# Side-chain swaps in a minibinder against Roseburia acylphosphatase

The binder covered an exposed β-strand of acylphosphatase from Roseburia, together with the loop and helix end that precede it. The starting design, an 86-residue minibinder, paired its third strand with this target strand, while its first two strands reached the target's helix and its second helix lay alongside. Every structure and outcome described here was computed, and none rests on a binding measurement.

Target sequence: MSENRKIRVFYQFNGYVQGVGFRYRMSHLAGYFGVTGWVRNEYDGSVQAELQGLPEEIDMIIQRLCQDRYIEICSMDRKELPLDETERGFHVKY

Starting binder sequence: MAVSLRAITFGNVTLFVIEVEDGDRTRYFQVTHRADDAESVAEDRRIAQEFADVLKEALEQEDERSFLSRAVLLYERFRRRIRRRQ

In silico complex, binder last:
Amino acid sequence: MSENRKIRVFYQFNGYVQGVGFRYRMSHLAGYFGVTGWVRNEYDGSVQAELQGLPEEIDMIIQRLCQDRYIEICSMDRKELPLDETERGFHVKY
Amino acid sequence: MAVSLRAITFGNVTLFVIEVEDGDRTRYFQVTHRADDAESVAEDRRIAQEFADVLKEALEQEDERSFLSRAVLLYERFRRRIRRRQ
Repeated sequence: MSENRKIRVFYQFNGYVQGVGFRYRMSHLAGYFGVTGWVRNEYDGSVQAELQGLPEEIDMIIQRLCQDRYIEICSMDRKELPLDETERGFHVKY
Repeated sequence: MAVSLRAITFGNVTLFVIEVEDGDRTRYFQVTHRADDAESVAEDRRIAQEFADVLKEALEQEDERSFLSRAVLLYERFRRRIRRRQ
């Protein structure tokens, strides 16, 4: 039986990730999968995000972003976080 | 801590992903290879494996701070080798 357990993860994305539709695509994918969290551009050119949902759905979001023609993710830092059981929706932060 | 290399292919694009696991943190280094032949993909996989092997050795010999600084520099050299071929 598959385990249906949510996780929460922090990601920092480095590479050519700003000005290429990254935040929009992540927000759209998160809405499609029902993943909650946020995404934000950082002043150093990176993008940070927190994603909460089923592990396989979070991984599919990351994989779809890696397949994008205009986004180039050169490196990522991933860290597991405690769940936020009150969180609703996925938001682009500024 | 562990270092692994994966290759993910979709269409004429191969993504080489090097994963470094360290406790509750994971760092990924990756390069997209757009190639229309298996020989070019195989060569870039060989280059990516070399980088993964160097990271693994550095991880065994250095503290975390030194390793992270060095890993960024090594990645830039690896990335330049692959981009020069494209």

Each candidate carried one or more swaps in the binder and was compared with the reference, the best design up to that point.

## 1. Q30I

Binder Q30, on the third strand, lay against target I73 and C74, hydrogen-bonding to the backbone of I73 and pairing backbone to backbone with C74. The candidate was expected to be a stronger binder and became the reference. I30 gave up the bond to I73 but still touched that residue and paired with C74. A β-branched, nonpolar side chain probably suited both the strand and its hydrophobic neighbour.

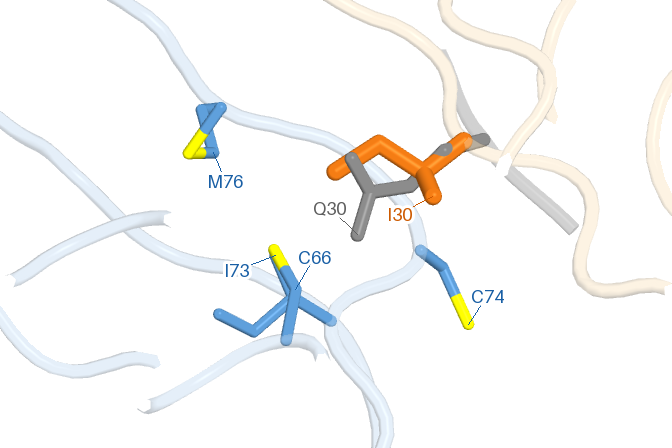
Q30I near target C66, I73, C74 and M76, with the old side chain in gray, the new one in orange and target residues in blue. Each close-up shows one of several predicted models, with close polar atoms joined by dashes; the discussion ignores those that don't recur across predictions.

## 2. R25L + T32K

At opposite ends of the binder's third strand, R25 formed a salt bridge with target D77 and touched target K79, while T32 had no lasting partner. Predicted binding was stronger, and both swaps were kept. L25 rested against D77, and K32 hydrogen-bonded to the backbone of target C66, D68 and I71. Lysine's ammonium group suits carbonyl oxygens exposed where a helix ends, although removing a positive charge near target K79 may also have helped.

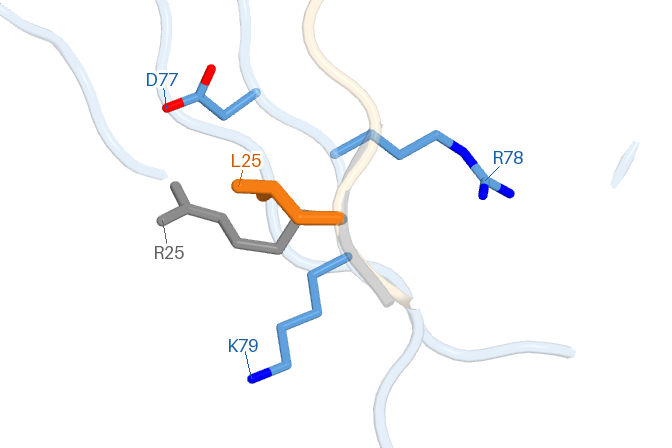
R25L beside target D77, R78 and K79.

## 3. F29Y + I30E

Binder F29 grazed target C74 and S75, and I30 lay against target I73 and M76. A far weaker binder was expected, and the reference stood. The candidate could not be placed reliably on the target. A carboxylate among nonpolar residues would be costly to bury, but the tyrosine's share of the loss was unknown.

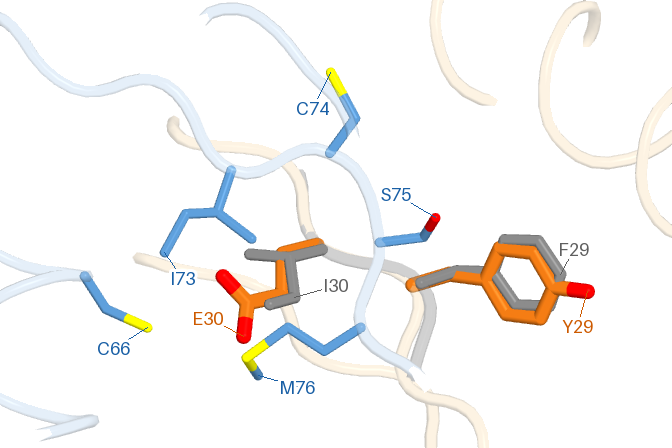
F29Y + I30E with target C66, I73, C74, S75 and M76.

## 4. F10L

F10, on the binder's first strand, leaned on Q67 in the target's helix. The candidate was expected to bind about as well as the reference and was not adopted. L10 kept that contact and added a backbone hydrogen bond to Q67. Binder R34 also bonded to the Q67 backbone, while binder Y75 lost its bond to target C74, so gains and losses may have cancelled.

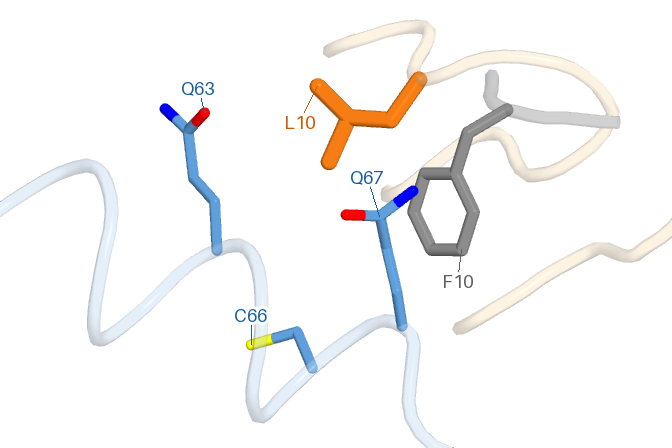
F10L near target Q63, C66 and Q67.

## 5. R27L + R34H

Binder R27 formed a salt bridge with target D77, and binder R34 brushed R69 in the target's loop. This pair was expected to give a weaker binder and was dropped. L27 touched D77 without pairing with its charge, binder L25 lost contact with D77, and H34 found no regular partner. The missing salt bridge was a plausible cause, though neither swap was tested alone.

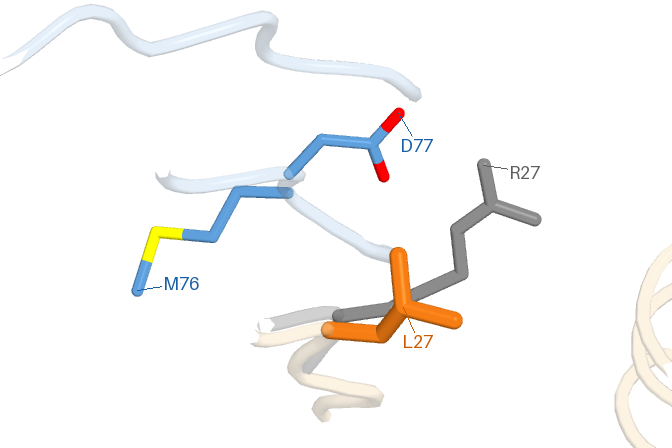
R27L beside target M76 and D77.

## 6. Y28K

Binder Y28 paired with the backbone of target M76 and laid its ring against M76 and R78. Lysine here was expected to make a far weaker binder, so tyrosine stayed. No dependable bound arrangement emerged. The swap probably removed a broad surface covering the methionine while bringing a positive charge close to the target's arginine.

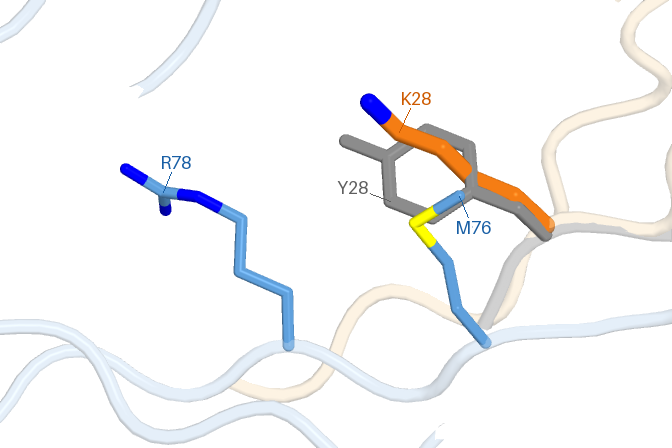
Y28K with target M76 and R78.

## 7. S66T + L68S

S66 and L68, in the binder's second helix, had no persistent contact with the target. The candidate was expected to be a stronger binder, and it replaced the reference. Neither new residue engaged the target, and binder Y75 lost its hydrogen bond to the backbone of target C74. The contacts did not explain the gain.

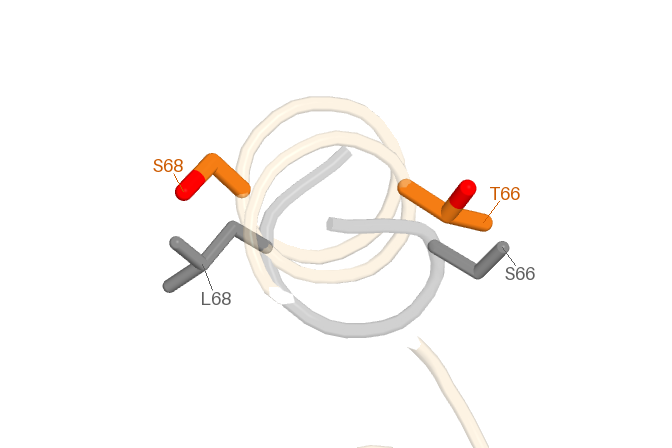
S66T + L68S, with no target residue near enough to be drawn.

## 8. R79Q

From the binder's second helix, R79 made a salt bridge with E72 in the target's loop. The expectation was a weaker binder, and the swap was set aside. Q79 only skimmed E72. In these surroundings, the shorter, neutral side chain apparently offered nothing to replace the charge pair.

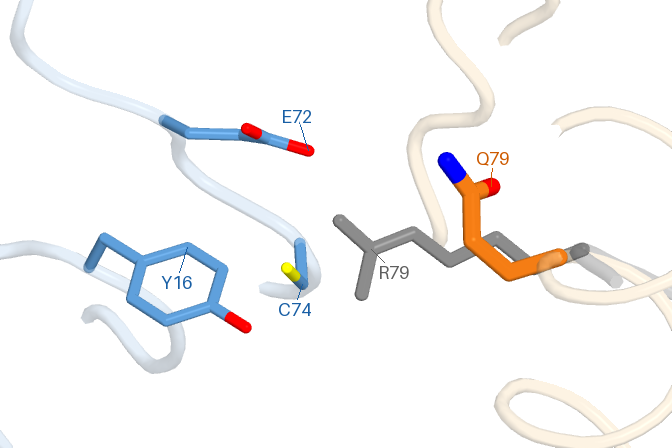
R79Q near target Y16, E72 and C74.

## 9. I30S + K32D

Binder I30 touched target I73 and paired with C74, while K32 sat lightly against target C66, D68 and I71 in this reference. Predicted binding was far weaker, and neither swap was retained. The model yielded no trustworthy complex. Serine would cover little of I73, and aspartate would face electron-rich carbonyl oxygens, so either could have contributed.

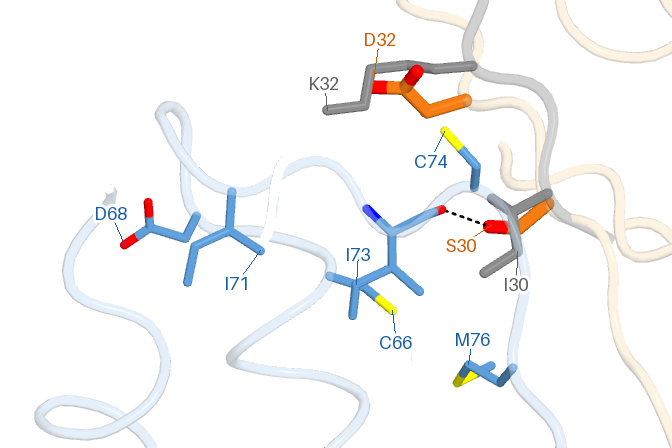
I30S + K32D with target C66, D68, I71, I73, C74 and M76.

## 10. F10I + I30L

Binder F10 rested on target Q67, and binder I30 on target I73. Together the swaps were expected to make a weaker binder, leaving the reference unchanged. I10 still touched Q67. L30 kept the pairing with target C74 but left I73 for C66, S75 and M76, and binder Y75 regained its bond to C74. Leucine's different branching may have fitted less well, although I10 could also have been responsible.

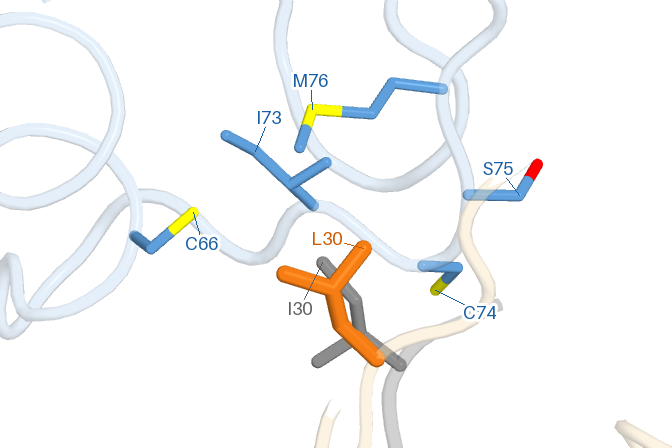
I30L among target C66, I73, C74, S75 and M76.

## 11. Y75N + R79Q

In the binder's second helix, Y75 lay against target C74 and R79 formed its salt bridge with target E72. This candidate was expected to be a stronger binder and became the reference. N75 made only glancing contact with target C74 and S75, Q79 settled against C74, and binder R83 reached target Y16. Since R79Q alone had been unfavorable, the smaller residue at 75 may have made room for glutamine to take over the contact with C74. Y75N was not tested alone.

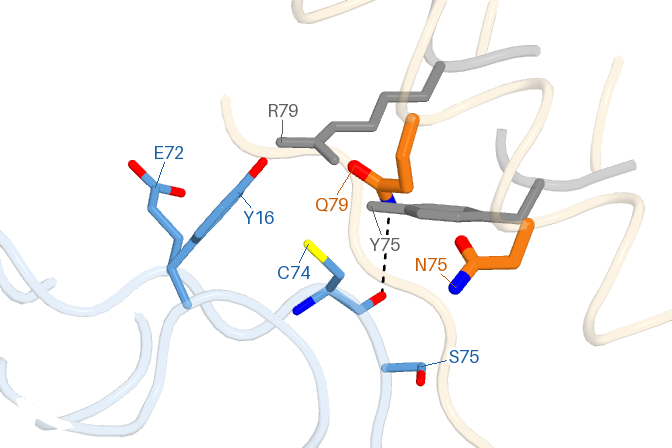
Y75N + R79Q near target Y16, E72, C74 and S75.

## 12. F10L

Binder F10 now touched both Q63 and Q67 of the target's helix. A stronger binder was expected, and leucine was carried forward. L10 preserved both contacts and added a backbone hydrogen bond to Q67, perhaps because a smaller side chain allowed a closer approach. The same swap had been neutral in candidate 4, so its value appeared to depend on the rest of the binder.

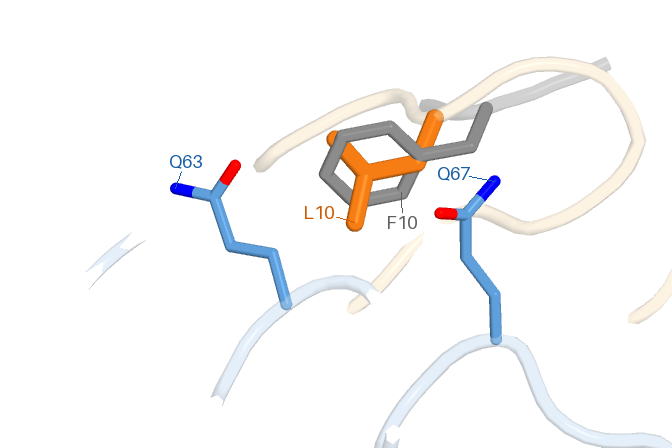
F10L beside target Q63 and Q67.

## 13. R34L

Binder R34 hydrogen-bonded to the backbone of target R69 and formed a salt bridge with target E72. The leucine variant was expected to be a weaker binder and was discarded. L34 had no regular partner, and binder L10 lost both its contact with target Q63 and its bond to Q67. Binder R83 picked up a salt bridge with E72, apparently too little compensation. This polar loop seemed to favor a long hydrogen-bond donor.

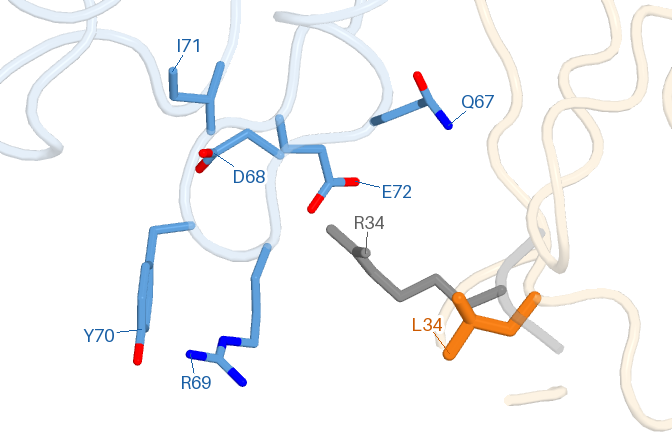
R34L by the target segment from Q67 to E72.

## 14. L15Y + I30M

L15, on the binder's second strand, touched target C66, and I30 lay against target I73 and M76. The prediction was for a far weaker binder, so the reference held. M30 kept isoleucine's contacts, and Y15 touched C66 and bonded to its backbone, while binder K32 lost its own bond there. Binder R83 gained a salt bridge with target E72. The bulky tyrosine may have displaced the lysine, but methionine's greater flexibility could also have carried a cost.

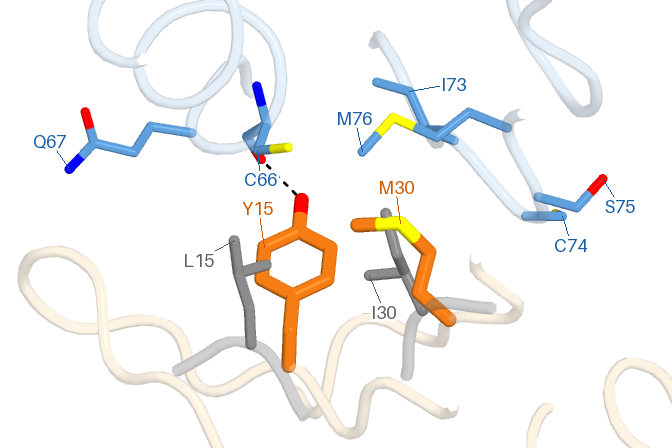
L15Y + I30M with target C66, Q67 and I73 to M76.

## 15. T26I + A52Y + S69R

Binder T26 paired with the backbone of target R78, whereas A52 and S69, in the binder's first and second helices, did not engage the target. The candidate was expected to be a stronger binder, and all three swaps were adopted. I26 kept the pairing, and the other two residues still lacked target partners. Binder R34 gained a bond to the backbone of target Q67, while I30 lost touch with target M76. These shifts did not clearly explain the gain, and no single swap could be credited.

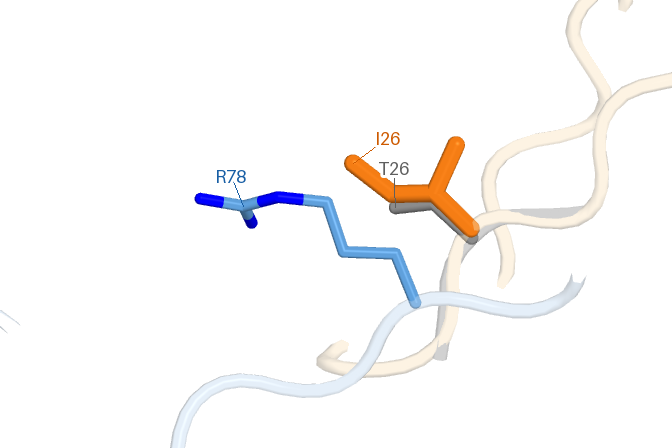
T26I beside target R78.

## 16. K32D

Binder K32 hydrogen-bonded to the backbone of target C66, D68 and I71. Reversing its charge was expected to produce a far weaker binder, and lysine was retained. D32 held no lasting contact, and binder L15 and L25 lost touch with target C66 and D77, respectively. Binder R34 moved from target Q67 to the backbone of D68, R69 and I71. Aspartate cannot donate hydrogen bonds to carbonyls and was probably repelled by them, which might also help explain candidate 9.

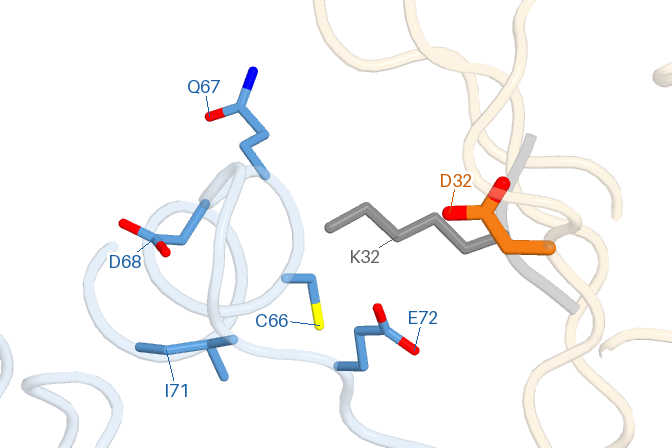
K32D with target C66, Q67, D68, I71 and E72.

## 17. K32H + R34N

Binder K32 held the same backbone groups, while R34 bonded to the backbone of target Q67 and lay against target R69 despite their like charges. A weaker binder was expected, and both swaps were rejected. Neither H32 nor N34 kept a partner, and binder D36 lost its salt bridge with target R69. Both replacements can donate hydrogen bonds, but they probably lacked the reach and positive charge that suited this loop.

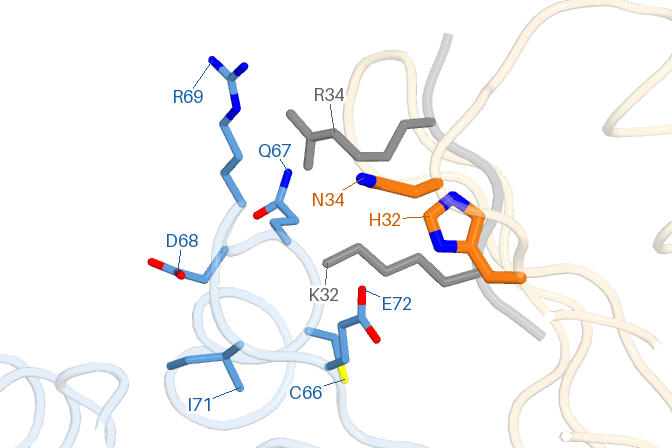
K32H + R34N near target C66 to R69, I71 and E72.

## The final design and the target's preferences

Candidate 15 was the best design overall. It was expected to be a far stronger binder than the starting design, and its interface was modelled with confidence. It carried F10L, R25L, T26I, Q30I, T32K, A52Y, S66T, L68S, S69R, Y75N and R79Q.

Final binder sequence: MAVSLRAITLGNVTLFVIEVEDGDLIRYFIVKHRADDAESVAEDRRIAQEFYDVLKEALEQEDERTFSRRAVLLNERFQRRIRRRQ

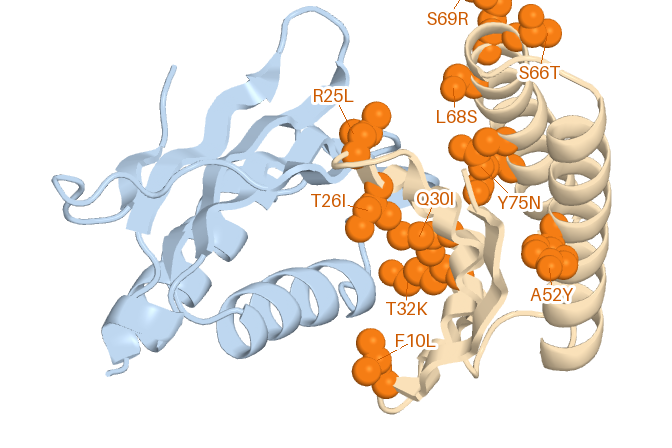
The whole final complex, with the target in pale blue, the binder in pale orange and side chains that differ from the start as orange spheres.

The predictions favored a binder strand whose positions 26, 28 and 30 paired with the backbone of target R78, M76 and C74. On that strand, they favored tyrosine at 28 covering M76 and R78, isoleucine at 30 against target I73 and, less certainly, arginine at 27 opposite target D77. The target's helix end and loop were best met by long, positive donors, lysine at binder position 32 and arginine at 34. Leucines at binder positions 10 and 15 suited the target's helix, although the advantage at 10 depended on context. Glutamine at binder position 79 was favored only alongside asparagine at 75.

The clearest things to avoid were lysine at binder position 28, aspartate at 32 and leucine at 34. Every replacement of binder I30 also lowered predicted binding, as did tyrosine at 15, but each came with a second swap, so those warnings were less certain.